The target is a hemerythrin-like metal-binding protein from Propionibacteria-unrelated Propionivibrio.

Target sequence: MDMQLAEWSDKLEFGLPRIDSQHKQLFDLAATFAGNGDQIRVMKSLVMLSNYAKVHLRDEEEMLASLKYPELEAHKRLHAEFKDMLIKLLDNARQLSLDEIAKEVQYLIYGWFYNHIMQADVEYVPWVRTHSLKALG

Starting binder sequence: MSILEEIEEKLEEYLSENDFDVLASVLLDDDDDDDDNDRLVYVFERSADGEAFFLVIDGDGDVVDASEHGLDPEEYDEIVREILQ

Computed backbone of the complex, before any changes:
């Protein structure tokens, strides 16, 4: 897998407003890590990022489950990898400089998560579009 | 209720009762049964002086990391005792 680093751009939008907004917010949160401040501020920011990511992943999985997406379990395994990376970052945060933490967050979001959107999330889009039109009000 | 969910409730109660404000928190757990990777993390501040702290708690309920200063040893021991009882 080629790990390309990319900032947010509109090409990442699927036309699913809630999912698109949550994806963008993760990139916005990652952008707040600038390699300055102090350990407590950085830990607070990591905890906030982690919590938002947890909520987003759960919301996405619940949406896919409600639509009976056939590859949901494989998709959940990718999300488990992401959660493991968050845990490792939280475990190591005290031992890293603020610059190193910022770089790790950039790798996590602009690298791993960007590629997850472009390679895995993109695969569920046709299914969601086909199966989610029933609640247009 | 998991061990970490019980600790979360006790910690929220302790912090509120002792004039700490929670700044951020997260419970990271897997849907599978592997507790080795679970973490509960809190960032909080004491209202009286604005001093801020964090705690990292693993799936066994053990504090595995904490901020290096701000709480004296007796204060730290009391928090741990209250949440692990």
């Amino acid at each position: 897998m080629d790990m390309q680093l990319a900032e947010w751009s509109d090409k990442l939008e699927f036309g699913l407003p809630r999912i698109d907004s949550q994806h963008k917010q993760l990139f916005d949160l990652a952008a707040t890590f600038a390699g300055n401040g102090d350990q407590i501020r950085v830990m607070k920011s990591l905890v906030m990022l982690s919590n938002y990511a947890k909520v987003h992943l759960r919301d996405e999985e619940e949406m896919l489950a409600s639509l009976k997406y056939p590859e949901l379990e494989a998709h959940k395994r990718l999300h488990a990898e992401f959660k493991d990376m968050l845990i490792k970052l939280l475990d190591n945060a005290r031992q890293l400089s603020l610059d190193e933490i910022a770089k790790e967050v950039q790798y996590l979001i602009y690298g791993w998560f960007y590629n997850h959107i472009m390679q895995a999330d993109v695969e569920y889009v046709p299914w969601v579009r086909t199966h989610s039109l029933k609640a247009l009000g | 209720m998991s061990i970490l969910e019980e600790i979360e409730e006790k910690l929220e109660e302790y912090l509120s009762e002792n004039d700490f404000d929670v700044l951020a928190s997260v419970l990271l757990d897997d849907d599978d049964d592997d507790d080795d990777n679970d973490r509960l993390v809190y960032v909080f501040e004491r209202s009286a002086d604005g001093e801020a702290f964090f705690l990292v708690i693993d799936g066994d309920g053990d504090v595995v990391d904490a901020s290096e200063h701000g709480l004296d040893p007796e204060e730290y021991d009391e928090i741990v005792r209250e949440i692990l009882q």

All structures and binding outcomes here are computed predictions, not measurements.

## Trial 1: A24K

As long as A24K is included, the binder is predicted to fall far short of the current lead, which is the starting design. In the binder's first strand, A24 rests against target V47. The lysine instead meets target M43 and A93, hydrogen-bonding to the A93 backbone, and the binder docks differently. The original arrangement probably lacks room for a long, charged side chain.

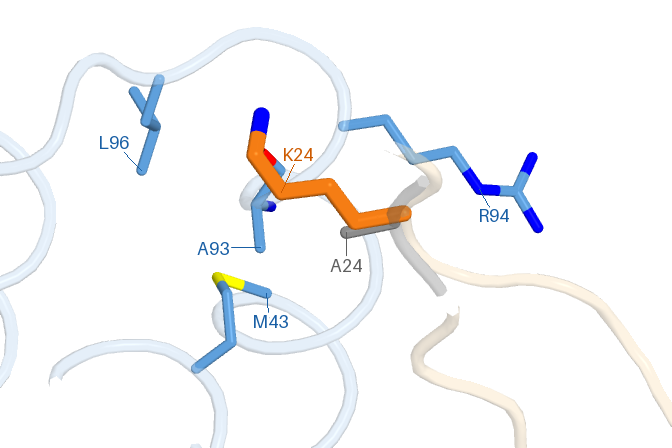
A24K with target M43, A93, R94 and L96, the old binder laid onto the new pose; the old side chain is gray, the new one orange and target residues blue. The close-ups each come from a single predicted structure, whose polar contacts are dashed; the text counts only contacts that most of the models share.

## Trial 2: V41L

The V41L variant is predicted to engage the target far less strongly than the current lead. V41, in the binder's second strand, contacts target V47. With leucine, no reliable docking emerges. Both residues are hydrophobic, so size or shape is the likely problem.

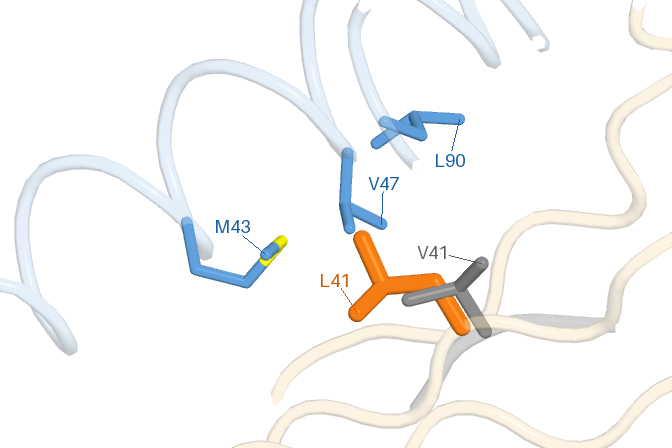
V41L laid onto the earlier design's pose, with target M43, V47 and L90.

## Trial 3: L27D

Think of L27D as neutral for predicted binding. Binder position 27, in the first strand, hydrogen-bonds to target K54 through its backbone, which aspartate does equally well. New contacts from binder R39 to target D91 and binder F54 to target R94 bring no net benefit, and leucine stays.

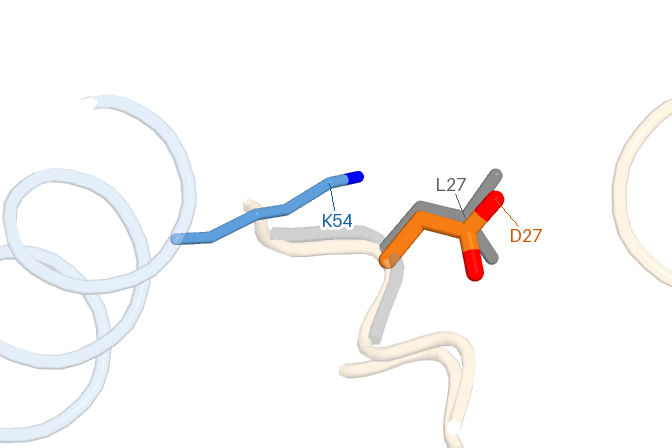
L27D beside target K54.

## Trial 4: R39K

With R39K included, the binder is expected to underperform the current lead badly. R39, in the binder's second strand, lies against target I87 and forms a salt bridge with target D91. Lysine keeps the charge, yet leaves the binder's placement uncertain. Arginine's reach and flat guanidinium group may be needed to serve both partners.

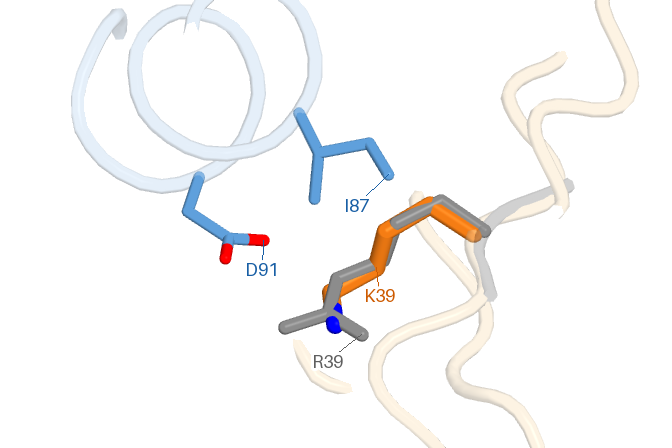
R39K with target I87 and D91.

## Trial 5: V41R

The V41R variant binds far more weakly than the current lead in the prediction. Valine's hydrophobic contact with target V47 gives way to a complex that cannot be modelled with confidence. Arginine adds bulk and charge where even leucine seems not to fit.

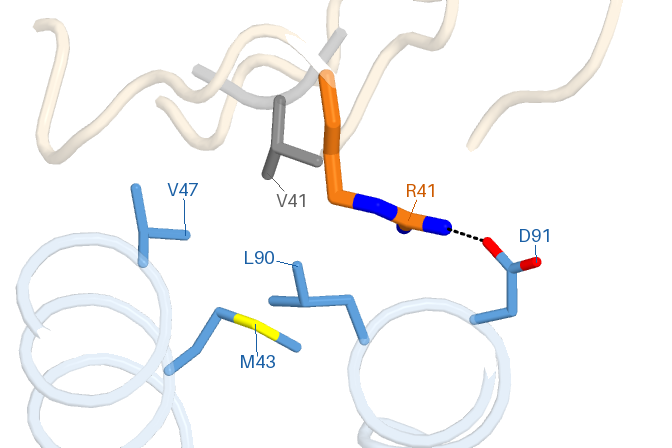
V41R with target M43, V47, L90 and D91.

## Trial 6: L27I

Think of L27I as a downgrade to predicted binding. The backbone hydrogen bond to target K54 survives, while binder L28 gains contact with target L86 and binder F54 with target R94. These contacts do not explain the decline.

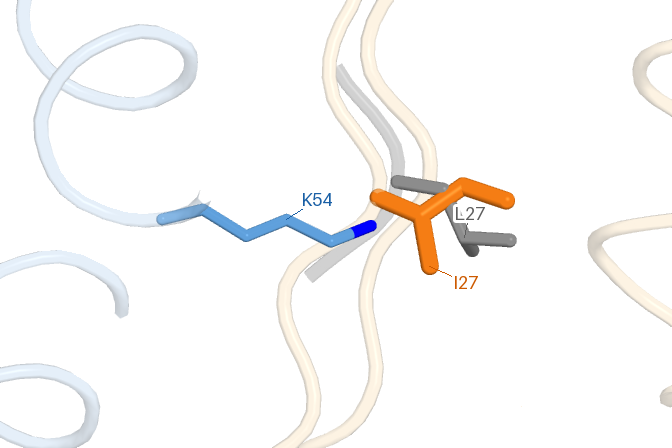
L27I beside target K54.

## Trial 7: F54W

As long as F54W is included, the binder is predicted to outbind the current lead. F54, in the binder's third strand, covers target Q39, I40 and M43. Tryptophan keeps M43 and shifts toward target A93 and R94, whose backbones now hydrogen-bond with binder D65. The larger ring plausibly bridges these two helical stretches better. This variant becomes the current lead.

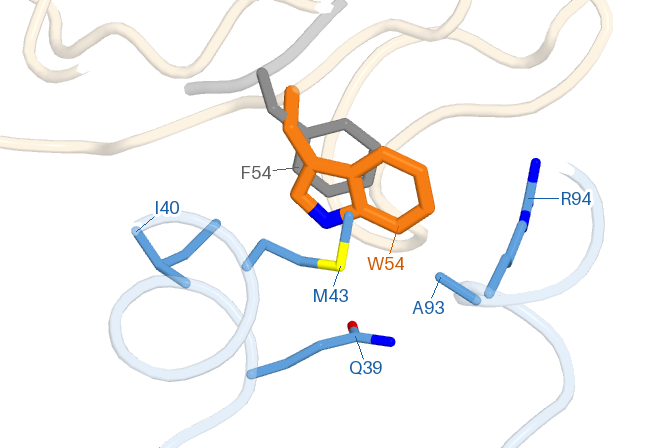
F54W with target Q39, I40, M43, A93 and R94.

## Trial 8: V64E

In the prediction, the V64E variant engages the target far less strongly than the current lead. V64, in the binder's fourth strand, only grazes target D91, yet glutamate leaves no dependable docking. Repulsion between the neighbouring acids is a plausible cause.

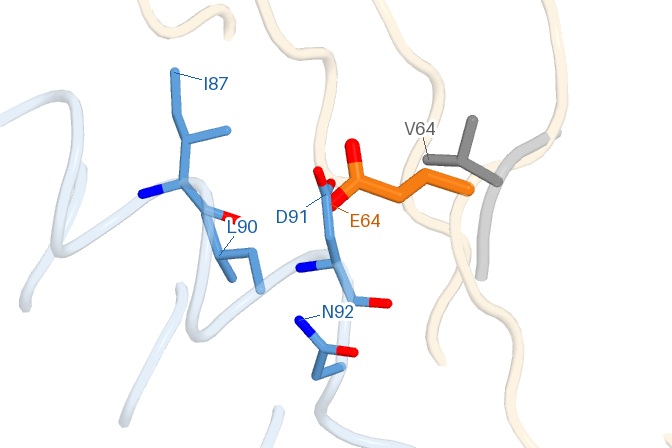
V64E laid onto the earlier design's pose, with target I87, L90, D91 and N92.

## Trial 9: V43T

Think of V43T as a major downgrade to modelled binding. In the binder's second strand, V43 nestles against target M43, K44 and V47. Threonine retains only V47, and the binder changes orientation. The two side chains are nearly the same shape, suggesting that this patch tolerates a hydroxyl poorly.

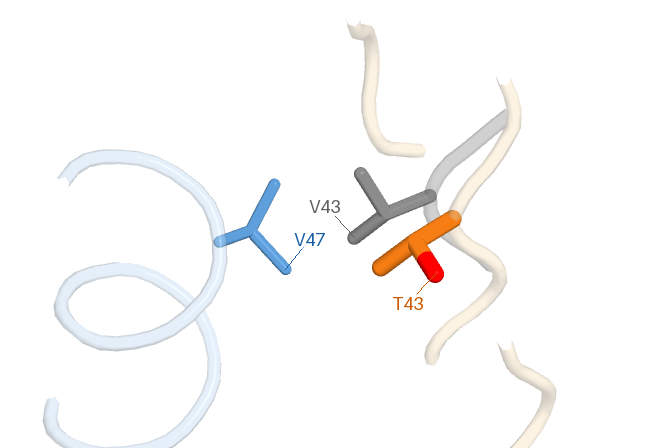
V43T with target V47, the old binder laid onto the new pose.

## Trial 10: A52M

With A52M included, the binder is predicted to track the current lead closely. A52, in the binder's third strand, contacts target I40, and methionine extends to target R41 and K44 as well. Binder E68 gains a salt bridge with target R94, but binder N37 loses a backbone hydrogen bond to target K83, among other shifts. Gains and losses may cancel, and the replacement is not kept.

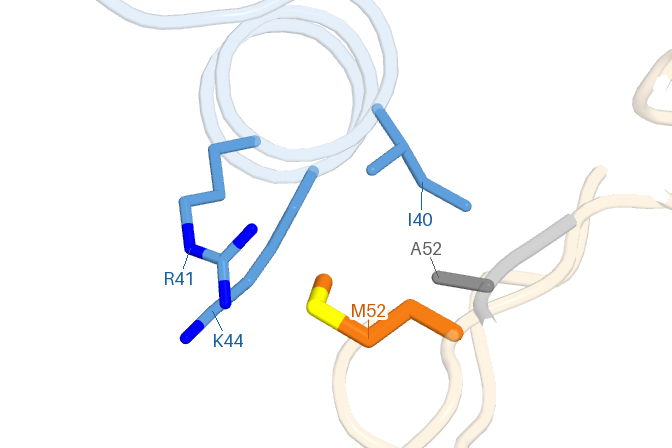
A52M with target I40, R41 and K44.

## Trial 11: A52G

The A52G variant is predicted to engage the target far more strongly than the current lead. Without alanine's methyl group, the position only brushes target I40, while binder A24 gains contact with target K44. Glycine may let the strands settle differently, although the contacts do not explain so large a gain, and methionine's neutral result argues against simple crowding. The current lead now carries F54W and A52G.

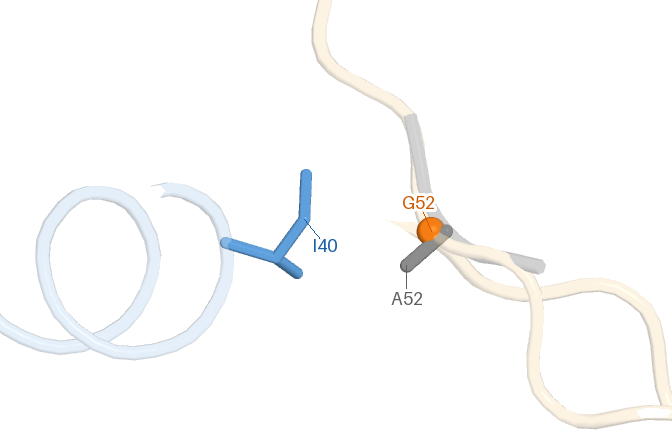
A52G beside target I40.

## Trial 12: V41E

Think of V41E as a steep downgrade to predicted binding. In the current lead, binder V41 touches target V47 and L90. Glutamate loses L90, and a new salt bridge between binder D65 and target R94 does not compensate. Like leucine and arginine, glutamate is longer than valine, which points to a snug hydrophobic site.

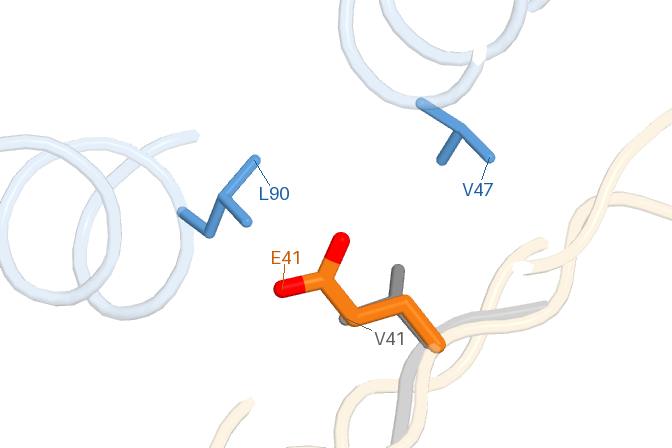
V41E with target V47 and L90.

## Trial 13: A24Y

As long as A24Y is included, the binder is expected to trail the current lead by a wide margin. Binder A24 now sits against target K44 and V47, and with tyrosine no credible complex emerges. Together with the lysine result, this suggests space for only a small residue.

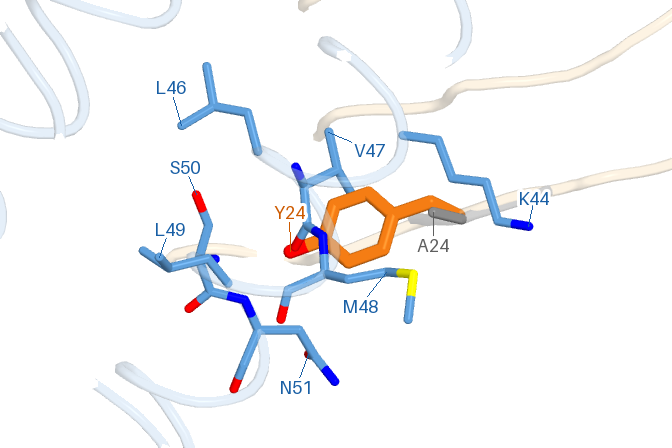
A24Y laid onto the earlier design's pose, with target residues including K44, V47, M48 and N51.

## Trial 14: V43W

The V43W variant is modelled as binding far less strongly than the current lead. Tryptophan keeps valine's contacts with target M43 and K44 but loses V47, and binder A24 parts from target K44. The ring may wedge the surfaces apart. Given the threonine result, this position appears to need both compactness and hydrophobicity.

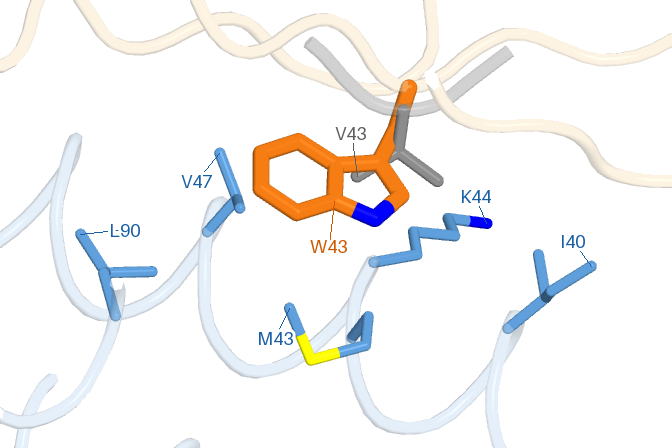
V43W with target I40, M43, K44, V47 and L90.

## Trial 15: L28F

Think of L28F as a neutral replacement for predicted binding. L28, in the binder's first strand, touches target K54 and L86. Phenylalanine keeps K54 and trades L86 for target S50, K83 and I87. Either hydrophobic shape seems acceptable, and leucine stays.

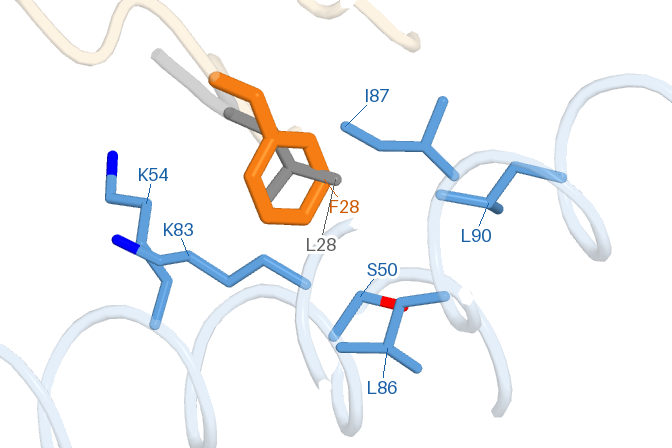
L28F with target S50, K54, K83, L86, I87 and L90.

## Trial 16: W54S

With W54S included, the binder is predicted to underperform the current lead. Binder W54 spans target Q39, I40, M43 and R94 in this design, whereas serine only skims I40 and M43. Binder D65 gains a salt bridge to target R94 but loses its hydrogen bond to that residue's backbone and its contact with target D91. A broad ring appears to suit this surface better.

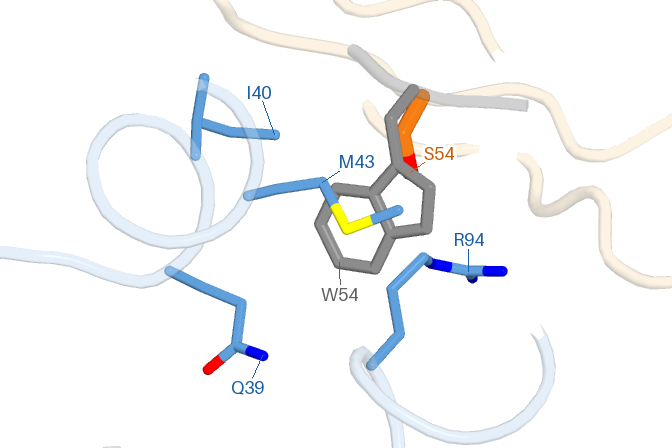
W54S with target Q39, I40, M43 and R94.

## What the target wants

The best design carries F54W and A52G. It has a confidently modelled interface and is predicted to bind far better than the start.

Final binder sequence: MSILEEIEEKLEEYLSENDFDVLASVLLDDDDDDDDNDRLVYVFERSADGEGFWLVIDGDGDVVDASEHGLDPEEYDEIVREILQ

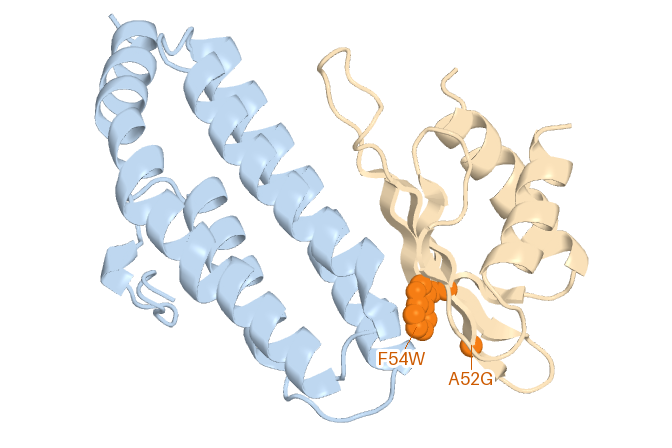
The final complex, with the target pale blue, the binder pale orange and side chains that differ from the start as orange spheres.

The predictions favor binder strands lying across the target's helices, with compact hydrophobic residues around target V47: alanine at binder position 24 and valine at 41 and 43. Binder L23 and V26 extend this surface but were not varied.

They also favor tryptophan at binder position 54, spanning target M43 and R94, glycine at 52 beside target I40, and arginine at 39, paired with target D91. Binder D65 hydrogen-bonds to the backbone of target A93 and R94. Binder position 27 works through its backbone and accepts leucine or aspartate, while 28 accepts leucine or phenylalanine.

The predictions argue against added bulk or polarity at binder positions 24, 41 and 43, lysine at 39, glutamate at 64, serine at 54 and isoleucine at 27.